The binder covered a largely helical surface near the N-terminus of a cyclin from Halobacteriales, where a patch of alanines and leucines lay among many acidic side chains. Every structure and effect on binding described here was computed, not measured.

The target sequence: MYRASDHRAAADALASIEAAAEDLDLDEETASRAADLYLSHRPDADRSKPAVIATSLYVAGRTTGETRSQQRVAEVCDVSRFTIQQRYRDMLAAAGFETPGW

The starting nanobody, numbered sequentially rather than by an antibody scheme: DVQLVESGGGLVQPGGSLRLSCAASGDTSRIVLMGWYRQAPGKQRELVATIGRYGSTYYADSVKGRFTISRDNAKNTVYLQMNSLRPEDTAVYYCNARVRARGGGLEDYWGQGTLVTVSS

This is the structural model for those sequences.
């Protein structure tokens, strides 16, 4: 069960994902997948929120054929490229919605 | 700027239904997320539901399965269908839009609120 503040934090993250997807010139399928990935991997702590947002956008693009570089995603999301590099493989593996061929 | 106008509030018996509407006008192309919040007397404003420009939805646990958010992009309008209403749902319901600021970042815009009263 999530507290009221946790629900607001999710809404804030979803707004950030929508804005970042626009900045990254990602289409509807990729933006929607990034939102789904974020919600499936919601961080327990606020300090991880930017990292999960950025990684979700990167992984979504990788899975839909709209790959954006880790550097560009990192700049748009205000995280380091290293943050994405350390997280993206675990997210791909844990997502469960993607086949091994992606 | 973005203007939000809510409608559809009223008095309803427990178990009843209401449909709220929120029409957005102005610089609506900058809206990235819309949603509904509510505030009961003496309580903090809390999220009810959100919907993204691409249709992704998110609901607070307290309303899942009972409330449905939807949108009509042609009319820049979002709806909140509220079913199986309970006295605990009594609140002023506010429409919210998260809008891209010209200088960067996101801004909140709020409607005036519409009162929903669930009482016998």
């Amino acid at each position: 069960m999530y507290r009221a503040s946790d629900h607001r934090a999710a809404a804030d993250a979803l707004a950030s994902i929508e804005a970042a997807a626009e900045d990254l010139d990602l289409d509807e399928e990729t933006a929607s997948r990034a939102a789904d990935l974020y919600l499936s991997h919601r961080p327990d702590a606020d300090r991880s929120k930017p990292a999960v947002i950025a990684t979700s956008l990167y992984v979504a693009g990788r899975t839909t054929g709209e790959t954006r570089s880790q550097q560009r995603v990192a700049e748009v999301c205000d995280v380091s490229r290293f943050t994405i590099q350390q997280r993206y493989r675990d997210m791909l593996a844990a997502a469960g919605f993607e086949t091994p061929g992606w | 700027d973005v203007q939000l106008v809510e409608s559809g509030g009223g008095l309803v018996q427990p178990g009843g239904s209401l449909r709220l509407s929120c029409a957005a006008s102005g610089d609506t192309s900058r809206i990235v997320l819309m949603g509904w919040y509510r505030q009961a007397p003496g309580k903090q404003r809390e999220l009810v539901a959100t919907i993204g420009r691409y249709g992704s939805t998110y609901y607070a646990d307290s309303v899942k399965g009972r409330f449905t958010i939807s949108r009509d992009n042609a009319k820049n309008t979002v709806y909140l269908q509220m079913n199986s209403l309970r006295p605990e749902d009594t609140a002023v319901y506010y429409c919210n839009a998260r809008v891209r600021a010209r200088g960067g970042g996101l801004e909140d815009y709020w409607g005036q609120g519409t009162l929903v009263t669930v009482s016998s």

Three nanobody arginines formed salt bridges with the target: R53 in CDR2 with E22 and, in CDR3, R98 with D12 and R100 with E22 and D23. CDR1's V32 and L33 rested on target alanines, while CDR2's Y54, S56 and Y58 made a mixture of packing contacts and hydrogen bonds. A script chose the edits, applying each set to the best design so far, called the parent.

## Design 1

Changing L to V at position 33, R to H at position 53 and Y to L at position 58 decreased predicted affinity. The binder's H53 lost the salt bridge to target E22. Its L58 still touched the target's A10 and L14, but had no hydroxyl for the hydrogen bonds to H7 and R42.

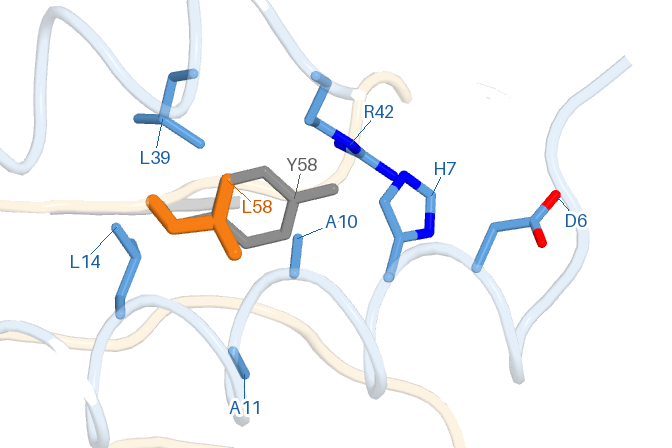
Y (gray) to L (orange) at position 58, with target residues including H7, L14 and R42 in blue. Here and below, any dashes link polar atoms that lie close in one sampled model; the description keeps to bonds found in a majority of the models.

## Design 2

With R to D at position 53, R to H at position 98 and L to W at position 106, computed binding went down. The pose shifted, and hydrogen bonds to target D12 and S16 came in place of two salt bridges. The binder's D53 also sat near the target's E18 and E22, where like charges probably repelled.

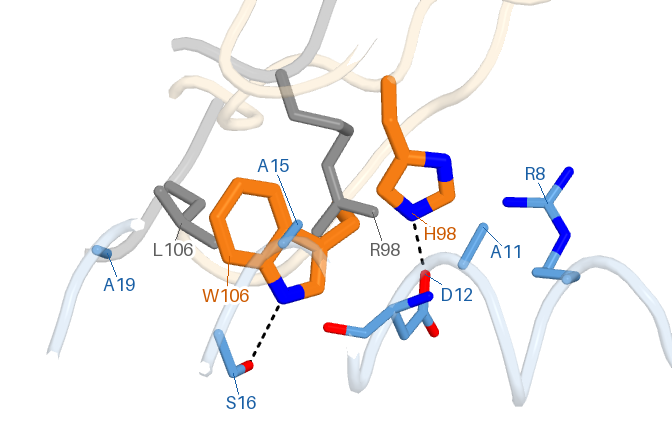
R to H at position 98 and L to W at position 106, near target D12, A15 and S16.

## Design 3

This design combined Y to I at position 54, Y to F at position 59 and L to H at position 106, and it underperformed in silico. The isoleucine gained contacts with target E18, A21 and E22. However, the binder shifted, taking its L47 off target H7 and A11 and breaking its Y58 hydrogen bond to H7.

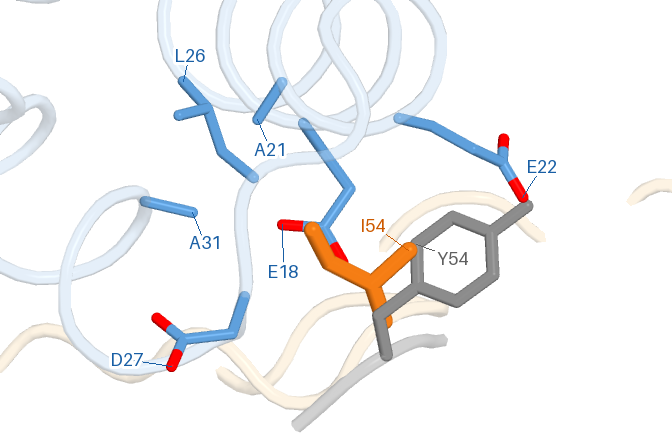
Y to I at position 54 near target E18, A21 and E22, with the old binder overlaid on the new pose.

## Design 4

Y to R at position 54, together with Y to F at positions 58 and 59, was predicted to diminish binding. The binder's F58 stayed against target L14 and L39 but lost H7, A10 and R42. That suggested a role for the tyrosine hydroxyl, although the other edits may have contributed.

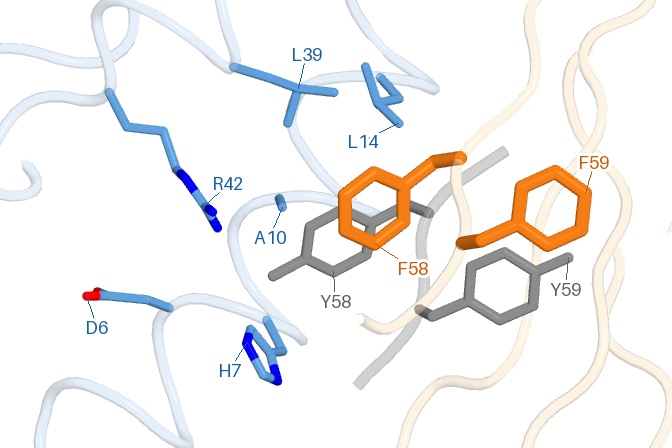
Y to F at positions 58 and 59, with target H7, L39 and R42.

## Design 5

Predicted affinity decreased sharply after V to S at position 32, S to R at position 56 and L to I at position 106. No reliable pose emerged to explain why. In the parent, the valine had covered target A15 and A19, and the serine had hydrogen-bonded to target S32.

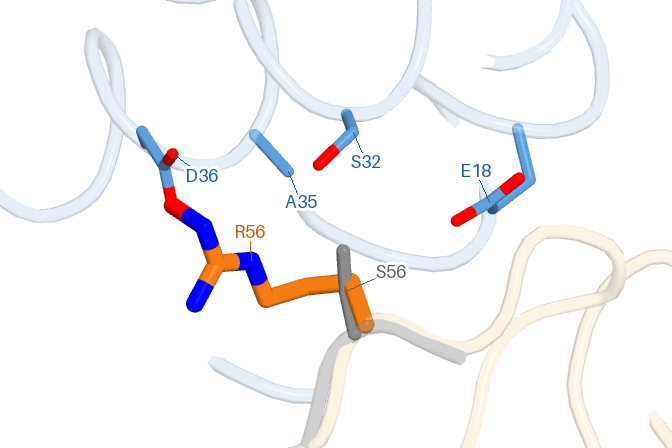
S to R at position 56, with target S32, A35 and D36.

## Design 6

G to H at position 52, Y to H at position 54 and Y to T at position 58 were predicted to be severely damaging together. The binder could not be placed with confidence. Crowding where glycine had grazed target E18, or losing the ring against target L14 and L39, were possible causes.

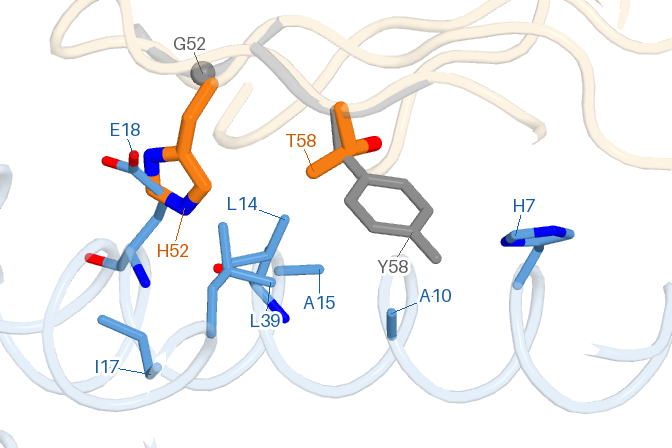
Y to T at position 58 and G to H at position 52, overlaid on the parent's pose near target H7, L14 and E18.

## Design 7

Next came T to R at position 50, Y to D at position 54 and R to Y at position 100, and computed binding went far down. The pose was uncertain, but tyrosine could not have kept the salt bridges to target E22 and D23, and aspartate may have been unwelcome near target E28.

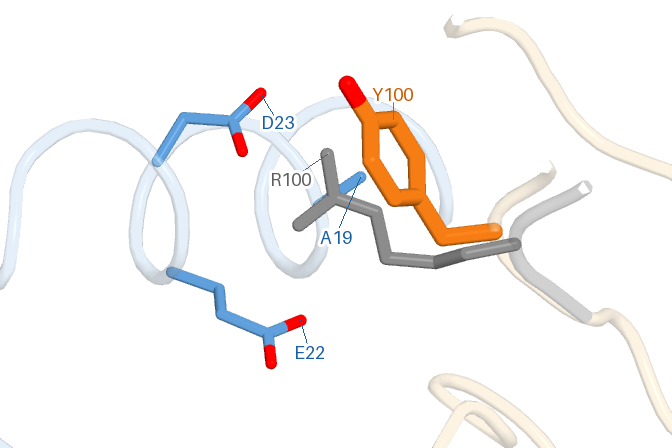
R to Y at position 100, overlaid on the parent's pose beside target A19, E22 and D23.

## Design 8

A design carrying Y to F at position 54, Y to N at position 58 and R to Y at position 100 greatly underperformed in silico. Its contacts could not be read reliably. The edits had removed both the ring covering target L14 and L39 and a charge facing E22 and D23.

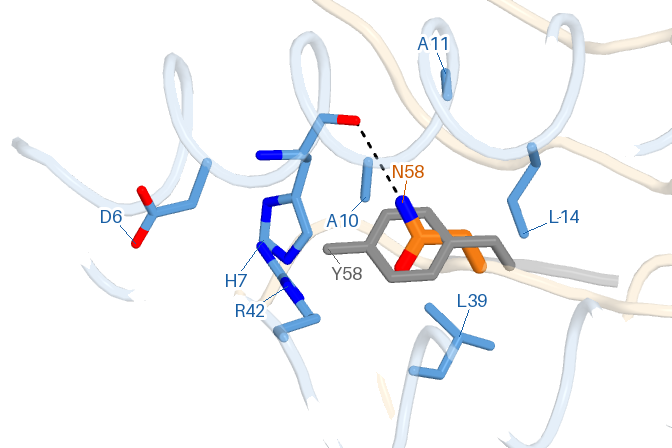
Y to N at position 58, with target H7, L14 and L39.

## Design 9

L to T at position 33, Y to L at position 54 and R to N at position 100 decreased predicted affinity, so the starting nanobody remained the parent. The binder's L54 packed more widely, adding target E18, A21 and E22. That apparently did not offset losses that included position 100's salt bridges and the hydrogen bond from binder Y58 to target R42.

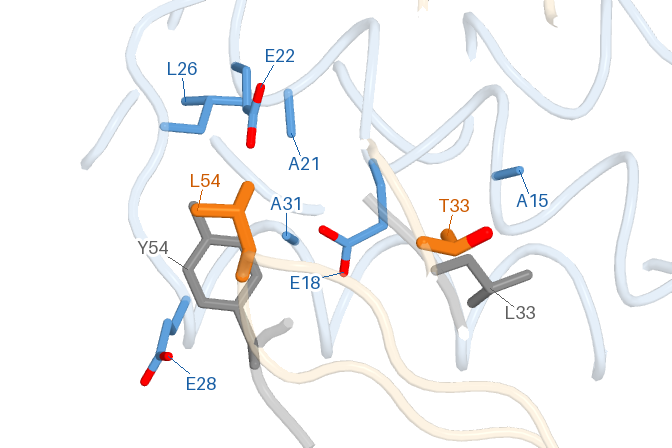
Y to L at position 54 and L to T at position 33, near target A15, E18 and A31.

## Design 10

Together, L to I at position 33, S to R at position 56 and Y to H at position 58 were predicted to diminish binding greatly. The old side chains had touched the target's A15, S32 and H7 respectively, but without a trustworthy new pose the cause stayed unresolved.

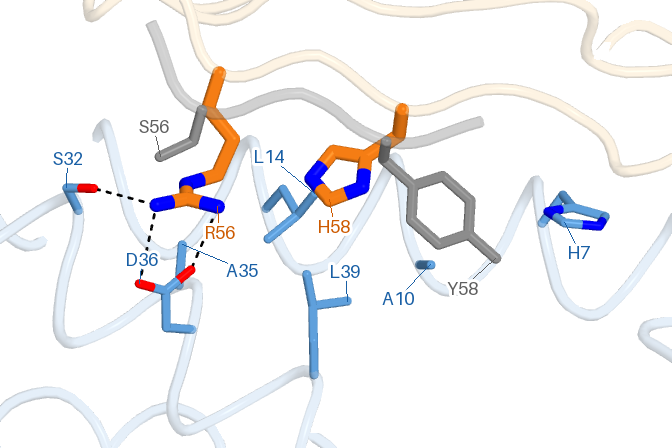
Y to H at position 58 and S to R at position 56, with target H7, S32 and D36.

## Design 11

With R to N at position 53, Y to H at position 54 and R to K at position 100, computed binding went up, and this design became the parent. The binder's H54 kept the packing against target E28 and A31 and hydrogen-bonded to E18, while its K100 preserved the bridges to E22 and D23. Position 53 lost its salt bridge, but positions 53 and 54 both gained backbone hydrogen bonds to target E18. Such backbone bonds had also appeared in underperforming designs, so the histidine's polar ring was a plausible, though unproven, contributor.

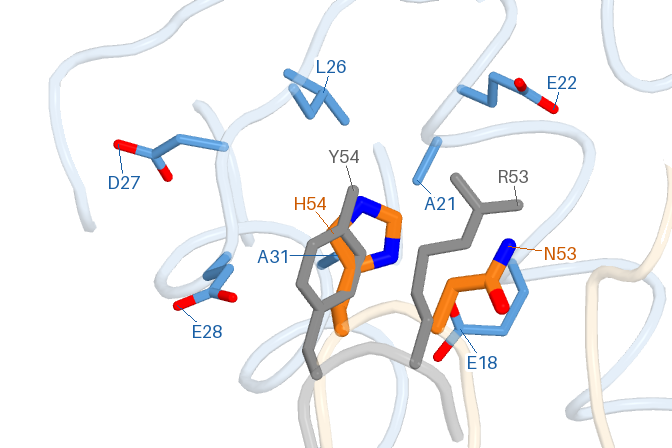
Y to H at position 54 and R to N at position 53, near target E18, E22 and E28.

## Design 12

Changing N to K at position 53, S to Y at position 56 and K to R at position 100 increased predicted affinity greatly, and all three edits were carried into the new parent. Where serine had only hydrogen-bonded to target S32, the binder's Y56 lay across L14, S32, A35, D36 and L39 and hydrogen-bonded to D36. The binder's K53 restored the salt bridge to target E22, and its R100 and H54 bonded to the target backbone at A19 and L26 respectively. Broader packing and charge pairing probably both helped.

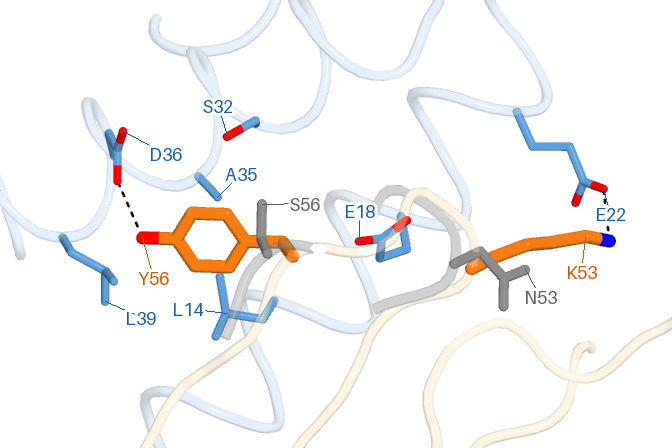
S to Y at position 56 and N to K at position 53, near target L14, E22 and D36.

## Design 13

G to R at position 52, Y to V at position 58 and R to Y at position 98 were predicted to be highly damaging. The binder's R52 gained a salt bridge to target E18 but may have displaced its neighbours, since K53 and H54 lost their backbone bonds to that glutamate. Valine kept only target L14, and the salt bridge to target D12 gave way to hydrogen bonds and packing.

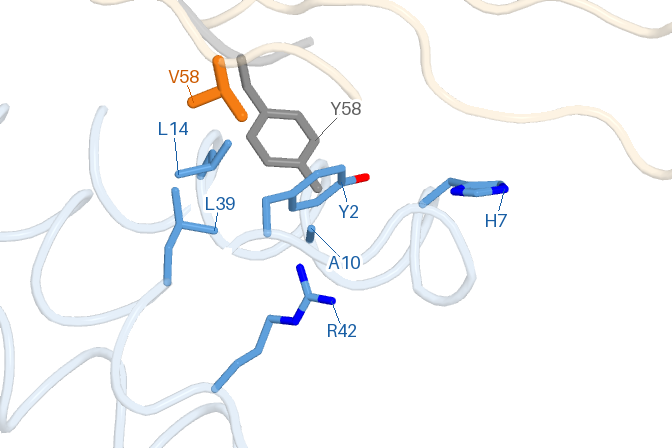
Y to V at position 58, with target H7, L14 and L39.

## Design 14

Computed binding went down with Y to H at position 58, R to K at position 100 and D to Y at position 108. The binder's H58 retained target L14 but lost H7, A10 and L39, and its K100 lacked the bond to the backbone of target A19. The new tyrosine's hydrogen bond to target D12 seemed insufficient compensation.

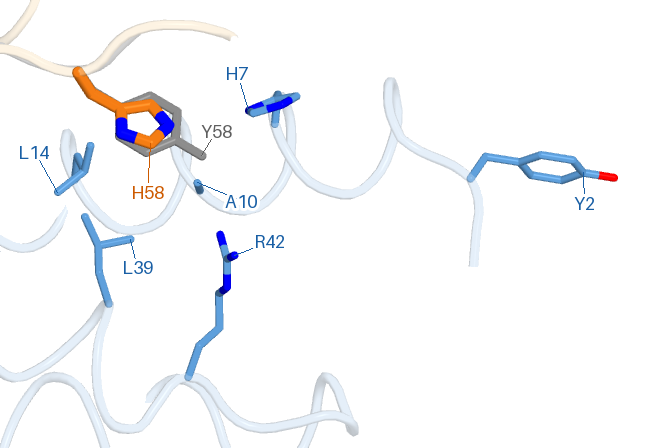
Y to H at position 58, with target H7, A10 and L14.

## Design 15

After K to R at position 53, Y to R at position 58 and R to S at position 100, predicted affinity decreased steeply. No dependable pose was found. Because the starting nanobody had accommodated R53, suspicion fell on the lost aromatic packing and the lost charge opposite target E22 and D23.

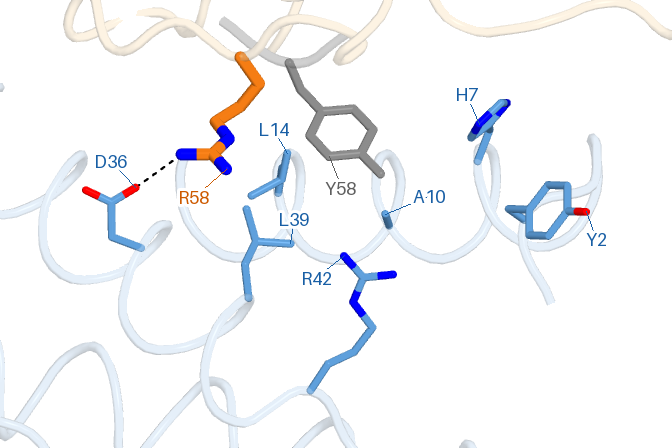
Y to R at position 58, with target L14, D36 and L39.

## Design 16

The combination of K to S at position 53, H to Y at position 54 and R to L at position 98 underperformed the parent in silico. Serine and leucine gave up salt bridges to target E22 and D12 respectively. The binder's Y54 still touched target E18 but lost histidine's hydrogen bonds to it, although S53 supplied one.

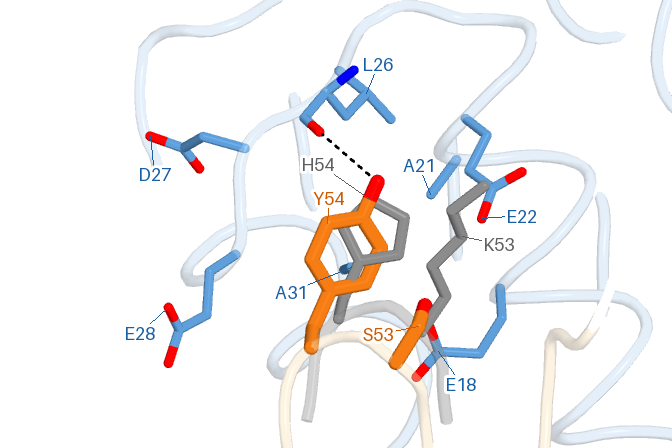
H to Y at position 54 and K to S at position 53, near target E18, E22 and L26.

## Design 17

V to R at position 32, L to I at position 33 and H to K at position 54 were predicted to diminish binding drastically. The model was too uncertain to show new contacts. Extra positive charge apparently could not replace valine's fit on target A15 and A19 and histidine's bonds around E18.

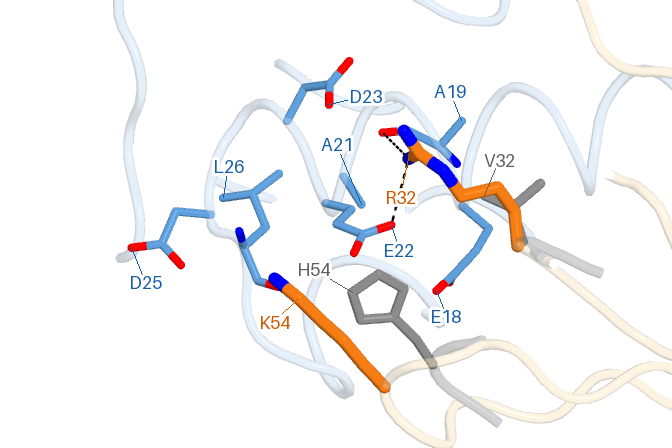
H to K at position 54 and V to R at position 32, with target E18, A19 and E22.

## What the predictions favored

Design 12 was the best overall, far outperforming the starting nanobody in silico with a confidently modelled interface. Its net edits all lay in CDR2: R to K at position 53, Y to H at position 54 and S to Y at position 56.

Its sequence: DVQLVESGGGLVQPGGSLRLSCAASGDTSRIVLMGWYRQAPGKQRELVATIGKHGYTYYADSVKGRFTISRDNAKNTVYLQMNSLRPEDTAVYYCNARVRARGGGLEDYWGQGTLVTVSS

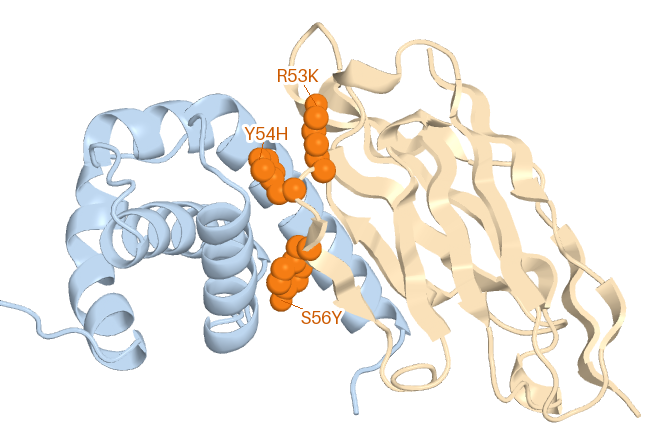
The whole final complex, with the target pale blue, the binder pale orange and the side chains that differed from the start as orange spheres.

Because edits always came in groups, individual roles remained inferences. The predictions favored tyrosines at binder positions 56 and 58, covering target L14 and L39 while hydrogen-bonding to D36 and H7. They favored histidine at position 54 against target E18, and positive side chains at positions 53, 98 and 100, paired with target E22, D12 and D23. The binder's aliphatic V32, L33, L47 and L106 covered the alanine-rich helix.

The edits to avoid were those seen only in designs with lower predicted affinity, chiefly replacing the binder's Y58, enlarging its G52, removing the charge at 98 or 100, putting an acid at 53 or 54, and introducing arginine at 32 or 56. Even on this acidic surface, the predictions favored positive charge only where it met a partner and left the surrounding packing and hydrogen bonds intact.